The site on this SnoaL-like domain-containing protein from Gammaproteobacteria poses a problem of mixed chemistry. Its strands set charged side chains among hydrophobic ones, while helices and a loop add further acids and amides. A binder has to cover the greasy parts without stranding polar groups away from water.

Target sequence: MAFTEQEKLTIEIIDKQLDAYNNRDIEAFAATYHDDVEIHAFPGGLQYQGKDELIKRYGAKFSSLVYLNATSLNRIVNGSYLIDKERACSASETPENIETDVVVIASYQVEDGLIKRVCFMRD

Starting antibody Fv: VH: EVQLVQSGAEVKKPGSSVKVSCKASGGTFRKYDISWVRQAPGQGLEWMGGIIIKYDFTNYAQKFQGRVTITADESTSTAYMELSSLRSEDTAVYYCARNLYPEPYLDSWGQGTLVTVSS VL: NFMLTQPHSVSESPGKTVTISCTRSSGSINARNLYWYQQRPGSAPTTVIYRGSNRPSGVPDRFSGSIDSSSNSASLTISGLKTEDEADYYCQSGPSSSPDIVFGGGTKLTVL

Structure prediction before any mutation:
Amino acid sequence: MAFTEQEKLTIEIIDKQLDAYNNRDIEAFAATYHDDVEIHAFPGGLQYQGKDELIKRYGAKFSSLVYLNATSLNRIVNGSYLIDKERACSASETPENIETDVVVIASYQVEDGLIKRVCFMRD
Amino acid sequence: EVQLVQSGAEVKKPGSSVKVSCKASGGTFRKYDISWVRQAPGQGLEWMGGIIIKYDFTNYAQKFQGRVTITADESTSTAYMELSSLRSEDTAVYYCARNLYPEPYLDSWGQGTLVTVSS
Amino acid sequence: NFMLTQPHSVSESPGKTVTISCTRSSGSINARNLYWYQQRPGSAPTTVIYRGSNRPSGVPDRFSGSIDSSSNSASLTISGLKTEDEADYYCQSGPSSSPDIVFGGGTKLTVL
Repeated sequence: MAFTEQEKLTIEIIDKQLDAYNNRDIEAFAATYHDDVEIHAFPGGLQYQGKDELIKRYGAKFSSLVYLNATSLNRIVNGSYLIDKERACSASETPENIETDVVVIASYQVEDGLIKRVCFMRD
Repeated sequence: EVQLVQSGAEVKKPGSSVKVSCKASGGTFRKYDISWVRQAPGQGLEWMGGIIIKYDFTNYAQKFQGRVTITADESTSTAYMELSSLRSEDTAVYYCARNLYPEPYLDSWGQGTLVTVSS
Repeated sequence: NFMLTQPHSVSESPGKTVTISCTRSSGSINARNLYWYQQRPGSAPTTVIYRGSNRPSGVPDRFSGSIDSSSNSASLTISGLKTEDEADYYCQSGPSSSPDIVFGGGTKLTVL
């Protein structure tokens, strides 16, 4: 089934966000988000809100790592919503020595071409 | 010193199936991602699919979806690729290859298994 | 999804420099790391460049890789060309949205 034009835009902004994440580019990463973005967990609910807090947290993460990659293993797209079953790997010392290798569910809501809400589900 | 050793060459008739094995040594097999890549005579490398052993997750190239099955047996440190409904166009050298992390980097390769499909 | 396009063949004399291009058809060349493999006749491929520009241990420093974002391409450069460099060369990457692997069509390098 072909994606709608809205769904293509949803995919585009999430892939742009993943590209920035994988390059640890905090400016490009933050540019994909609304100023008042909400970051949730399930369970747990709202964890924090706002682009300033997003930049602080992800900026610290990006600067602490020498390798970071998130890859979608499986993806569901419906209008402005996108859900990734995501494999995330990172290393802090050498890129060849992966320290973290986990799978998380990342769900996104896009509004006005920017990421407005995110919910993480971690086991 | 990771090594991947594949099963021997096979001659098959059209319509049959082939199952190629890839035995790994020199590391922790569960940490491997294993890909299968084929190369027809005089042609380029063609990715068929792969398995993330840690998560028992397989993905296949669209061209092979429905004909290829990739599995792994941790107890023997062996990955397998089975290709069904063979045609003469499936004549190729079949390689297994691995990496230790989630990138598409194929840093170790098996020696290759020639599969010949002839009528 | 996307293609990686390489010239079919290149040739050059011993001692000279050759560059093999690899152009991505859609999406950014930087969306995923890019790799180069060397394959001699009858042998499995071996890595000569990983993550765009890094050499594995044992690969001579006359092999170098680069990324040109403006042309959406990668290049493998071999300086001081030797007859033993005669091989097929493949670039390889993958889409950001899946763990799929994409190879370039391959380039036959002839050293005359």

Nothing here is measured: all structures and outcomes are computed predictions. Binder residues are marked VH or VL, and numbering runs sequentially along each chain. The starting design is the first running best.

## Candidate 1

How does a variant with serine in place of VH Tyr55 and valine in place of VL Ala31 compare with the running best?

Prediction: It falls short. The tyrosine, in CDR-H2, hydrogen-bonds to target Asp101 and rests against target Val103, and serine keeps neither contact. VL Arg51 also loses its salt bridge to target Glu96.

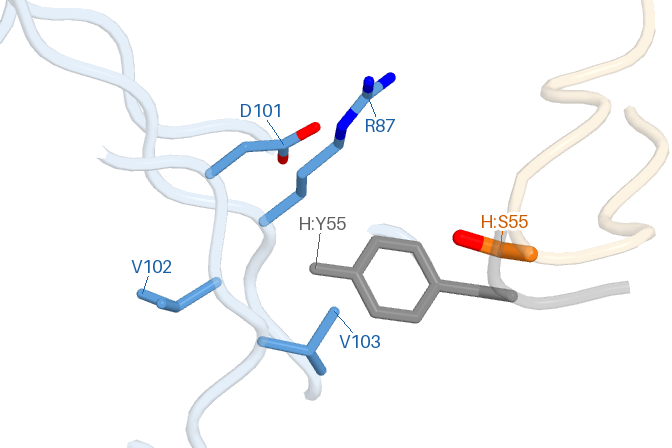
Serine (orange) in place of VH Tyr55 (gray), with target Asp101 and Val103 (blue). The close-ups each come from a single predicted structure, whose polar contacts are dashed; the text follows the consensus of the predictions, so the two can differ.

## Candidate 2

What is the expected outcome of tyrosine in place of VH Asp33?

Prediction: Probably much weaker binding. This CDR-H1 aspartate forms a salt bridge with target Arg87. With a bulky, neutral ring there, no reliable complex emerges, suggesting that the charge, the small size or both matter.

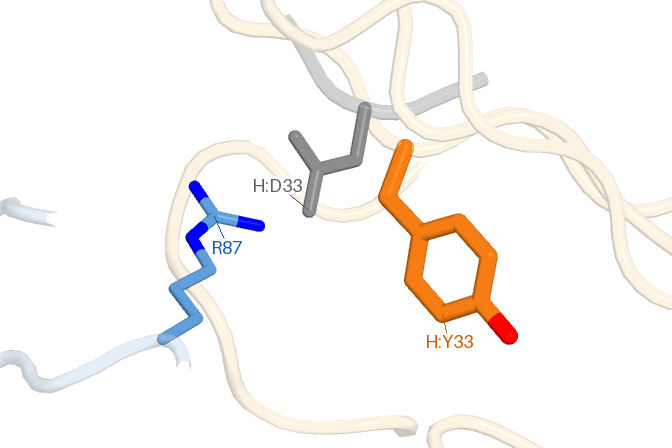
Tyrosine in place of VH Asp33, with target Arg87.

## Candidate 3

Do arginine in place of VH Tyr55 and threonine in place of VL Arg51 strengthen binding?

Prediction: No, binding gets far weaker. The original residues engage target Asp101 and Glu96, respectively. The variant cannot be placed with confidence, so its contacts are unknown.

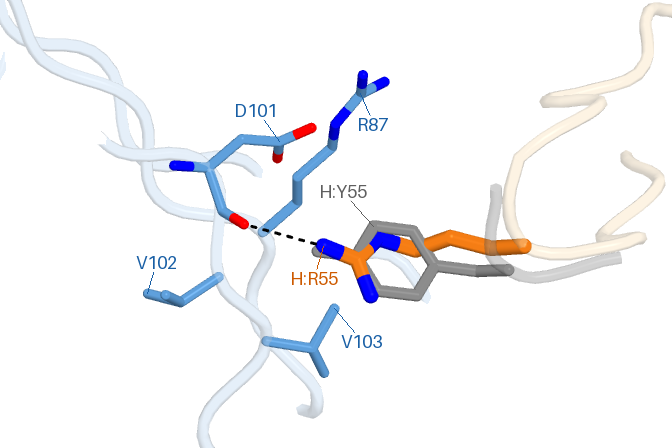
Arginine in place of VH Tyr55, with target Arg87 and Asp101.

## Candidate 4

Does anything happen to binding with asparagine, arginine, arginine and isoleucine in place of VH Asp33, Lys54, Tyr101 and Glu103, respectively?

Prediction: Yes, it weakens sharply, leaving no dependable pose. The replaced residues contact target Arg87, Asp101, Ile98 and Tyr67. Losing the acid opposite target Arg87 is one plausible cause.

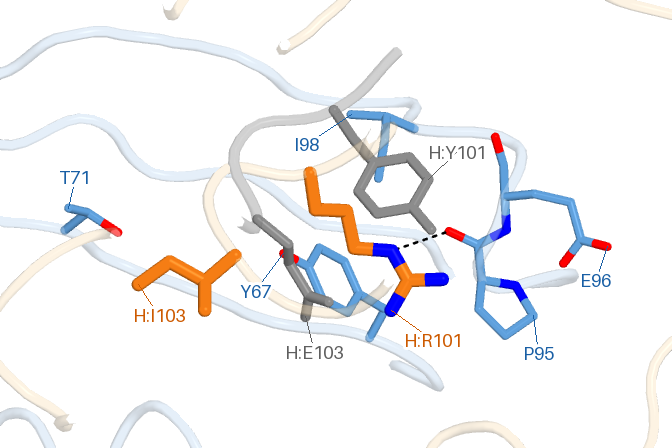
Arginine and isoleucine in place of VH Tyr101 and Glu103, with target Tyr67 and Ile98.

## Candidate 5

Would binding be better or worse with threonine in place of VH Tyr55, plus glycine, leucine and aspartate in place of VL Ser96, Ser97 and Ser98?

Prediction: Far worse, and the pose is uncertain. The three CDR-L3 serines only graze the target, so the lost tyrosine contacts or an altered loop shape may be responsible.

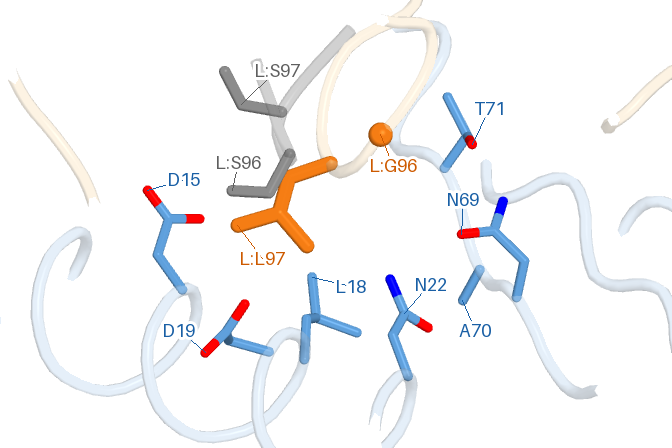
Glycine and leucine in place of VL Ser96 and Ser97, with target Asp15 and Leu18.

## Candidate 6

How does histidine in place of VL Ser97 compare with the running best in affinity?

Prediction: It comes out ahead. Where serine hardly reaches the surface, histidine lies against target Asp15 and Leu18 and makes a backbone hydrogen bond with target Ser72. The larger ring probably fills space beside the helix. This change is carried forward.

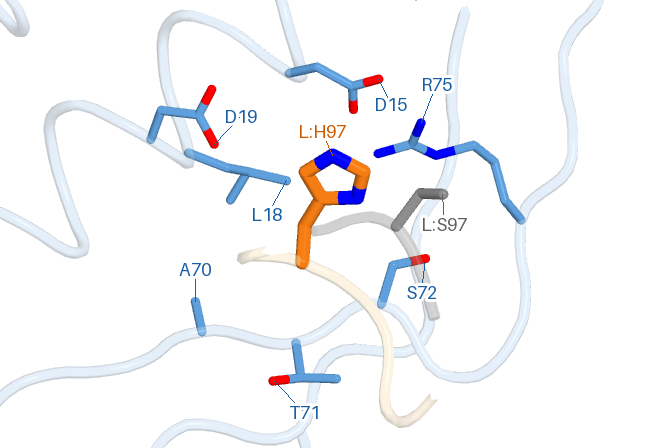
Histidine in place of VL Ser97, with target Asp15, Leu18 and Ser72.

## Candidate 7

What should we expect from glutamate and leucine in place of VH Ile52 and Glu103, plus histidine and tyrosine in place of VL Tyr50 and Pro99?

Prediction: Probably greatly diminished binding. The changes remove side chains that meet target Arg87, Tyr67 and Thr71. Without a trustworthy pose, the cause stays unresolved.

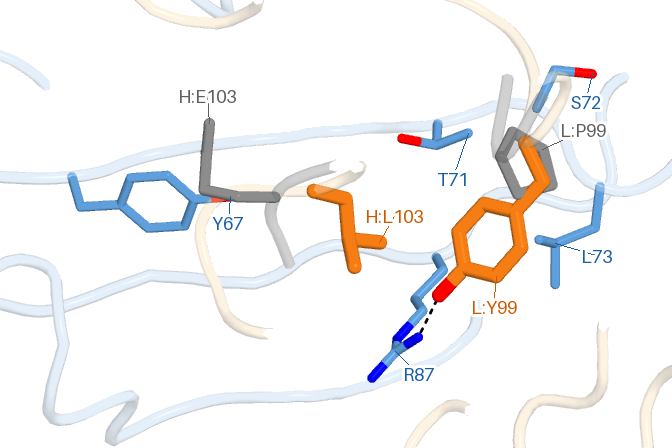
Tyrosine in place of VL Pro99 and leucine in place of VH Glu103, with target Tyr67 and Thr71.

## Candidate 8

Do histidine in place of VH Tyr55 and asparagine in place of VH Glu103 strengthen binding?

Prediction: Yes, they do. Histidine keeps a hydrogen bond to target Asp101 and nestles along target Asp101, Val102 and Val103, while asparagine gives up the bond to target Tyr67. VL Arg32 gains a salt bridge with target Asp19. A compact polar ring may suit this strand, though neither change is tested alone. Both join the running best.

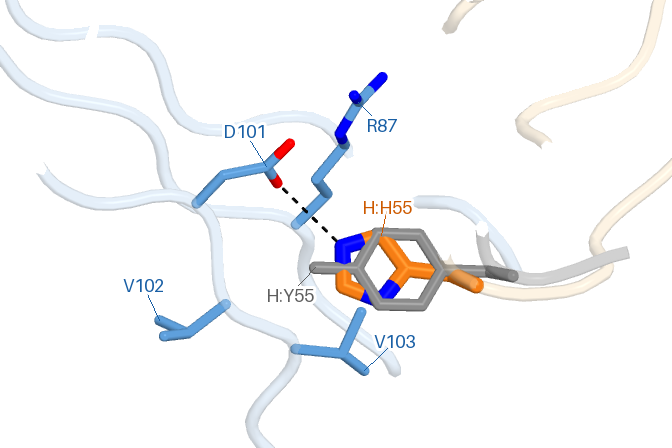
Histidine in place of VH Tyr55, with target Asp101, Val102 and Val103.

## Candidate 9

Is binding affected by leucine, alanine and histidine in place of VH Ile52, His55 and Tyr101, plus histidine in place of VL Arg51?

Prediction: Yes, it weakens greatly. Leucine still meets target Arg87, but alanine loses the hydrogen bond to target Asp101, and VH His101 largely lets go of the target loop around Glu96.

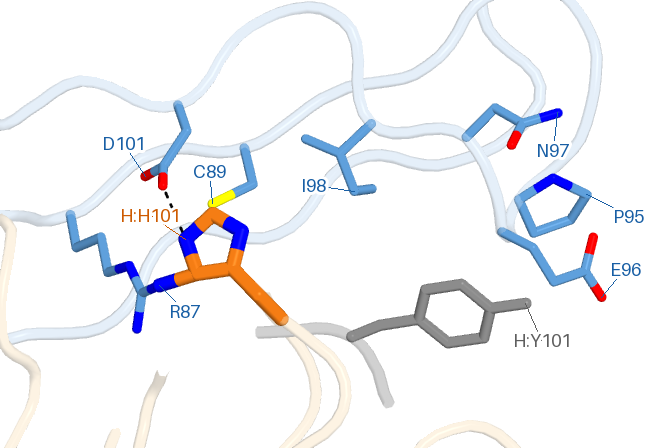
Histidine in place of VH Tyr101, with target Pro95, Glu96 and Ile98.

## Candidate 10

Would proline, phenylalanine, arginine and serine in place of VH Ile52, Tyr101, Pro102 and Asn103 give better or worse binding?

Prediction: Much worse. VH Pro102 sits against target Tyr67, Cys89 and Ile98. Arginine keeps only the cysteine contact and brings its positive charge near target Arg87, probably causing repulsion.

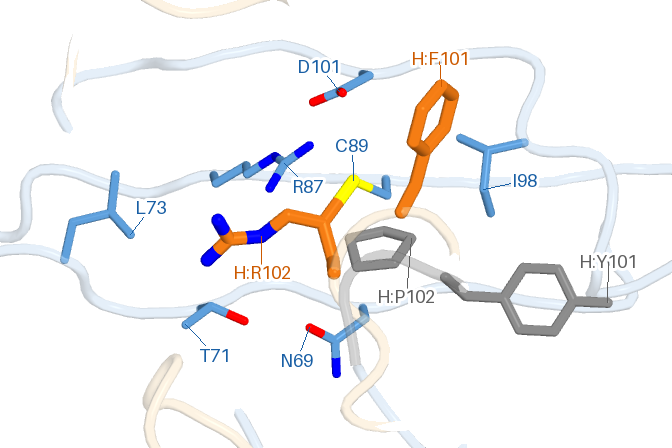
Phenylalanine and arginine in place of VH Tyr101 and Pro102, with target Arg87 and Cys89.

## Candidate 11

How does affinity compare with arginine and phenylalanine in place of VH Tyr101 and Pro102, plus glutamate and serine in place of VL Pro95 and His97?

Prediction: This variant outperforms the running best. Phenylalanine, in CDR-H3, settles against target Thr71 and Arg87, and aromatic rings often pair well with arginine. That may offset the packing surrendered at VH 101 and VL 97, although no single change can be credited. All four are carried forward.

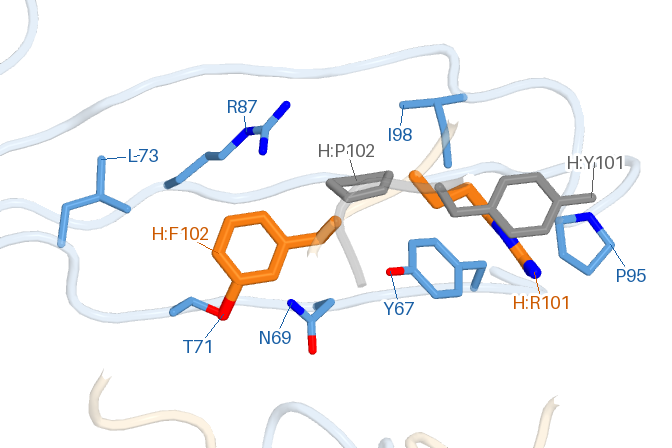
Arginine and phenylalanine in place of VH Tyr101 and Pro102, with target Thr71, Arg87 and Ile98.

## Candidate 12

What is the likely outcome of histidine, valine and leucine in place of VH Lys54, His55 and Arg101, plus histidine in place of VL Tyr50?

Prediction: Probably a large drop in binding. VH Lys54 and His55 hydrogen-bond to the backbone and side chain of target Asp101, whereas their replacements merely brush that strand.

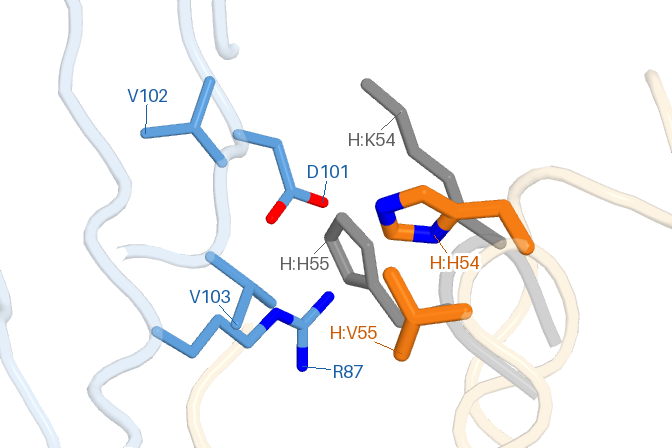
Histidine and valine in place of VH Lys54 and His55, with target Asp101 and Val103.

## Candidate 13

Is binding strengthened by phenylalanine and leucine in place of VH Arg101 and Phe102, plus threonine and glutamine in place of VL Arg32 and Ser96?

Prediction: No, it gets weaker. The new phenylalanine reaches target Pro95 and Glu96, but the salt bridge to target Asp19 and the ring against target Arg87 both disappear, which may cost more.

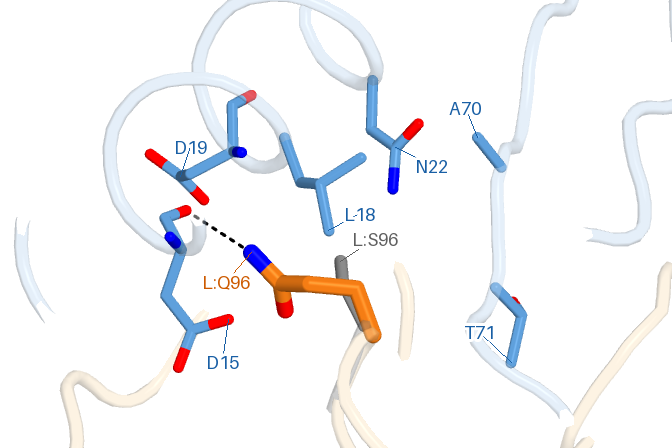
Glutamine in place of VL Ser96, with target Asp15 and Leu18.

## Candidate 14

Does binding shift at all with leucine and lysine in place of VH Phe57 and Phe102, plus lysine and methionine in place of VL Tyr50 and Pro99?

Prediction: Yes, it becomes far weaker. VH 57 leaves target Leu73 and Asn74, and VH 102 moves from target Arg87 toward the loop. VH Arg101 now approaches that target arginine, a likely source of repulsion.

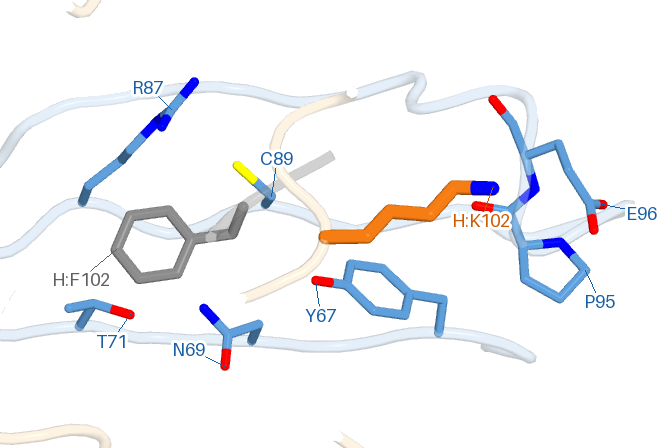
Lysine in place of VH Phe102, with target Tyr67, Arg87 and Glu96.

## Candidate 15

Would binding be better or worse with isoleucine and glycine in place of VH Lys54 and Phe102, plus asparagine and glycine in place of VL Arg32 and Ser98?

Prediction: Worse than the running best. A hydrogen bond to target Asp101, the ring against target Arg87 and the salt bridge to target Asp19 all go. A new backbone bond from VH Gly102 to target Tyr67 apparently cannot compensate.

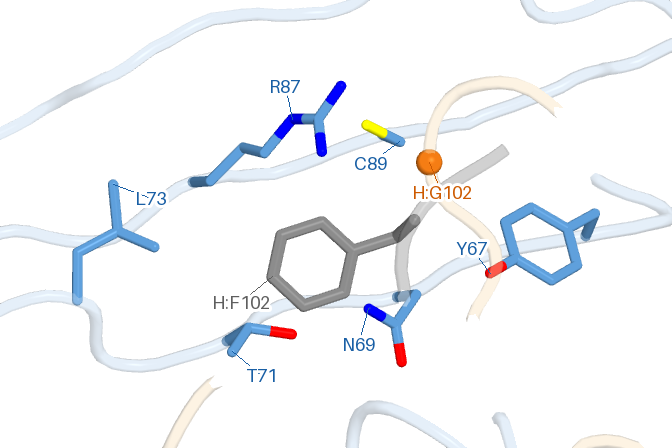
Glycine in place of VH Phe102, with target Tyr67, Thr71 and Arg87.

## Candidate 16

How does a variant fare with methionine and leucine in place of VH His55 and Phe57, plus tyrosines in place of VL Ser97 and Pro99?

Prediction: It falls far short of the running best. The changes replace a hydrogen-bond partner of target Asp101 and two residues covering target Leu73. No convincing pose shows what the newcomers do.

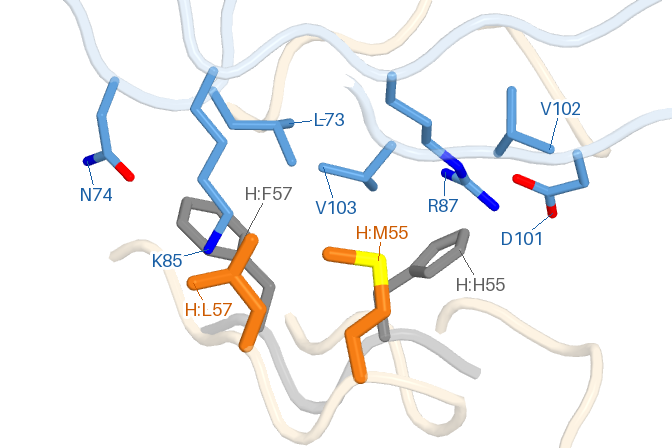
Methionine and leucine in place of VH His55 and Phe57, laid onto the earlier design's pose, with target Leu73 and Asp101.

## What this target wants

Candidate 11 is the overall best, predicted to bind far better than the start. It carries VH His55, Arg101, Phe102 and Asn103, with VL Glu95.

Final sequence: VH: EVQLVQSGAEVKKPGSSVKVSCKASGGTFRKYDISWVRQAPGQGLEWMGGIIIKHDFTNYAQKFQGRVTITADESTSTAYMELSSLRSEDTAVYYCARNLRFNPYLDSWGQGTLVTVSS VL: NFMLTQPHSVSESPGKTVTISCTRSSGSINARNLYWYQQRPGSAPTTVIYRGSNRPSGVPDRFSGSIDSSSNSASLTISGLKTEDEADYYCQSGESSSPDIVFGGGTKLTVL

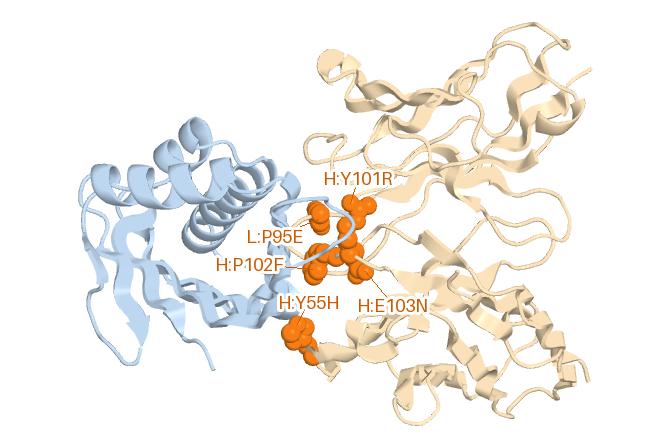
The final complex, with the target pale blue, the binder pale orange and side chains that differ from the start as orange spheres.

The predictions favor surrounding target Arg87 with a small acid at VH 33, isoleucine at VH 52 and an aromatic ring at VH 102. At target Asp101 they favor hydrogen-bond donors: lysine at VH 54 and a polar ring at VH 55. Hydrophobic VH Phe57 and VL Pro99 cover target Leu73. On the helix, VL Arg32 pairs with target Asp19, and VL Ser96 hydrogen-bonds to target Asn22.

They disfavor replacing VH Asp33, removing the ring at VH 55, giving up VL Arg32 or bringing positive charge near target Arg87. Only the first of these warnings rests on an isolated change; the others are inferred from combinations.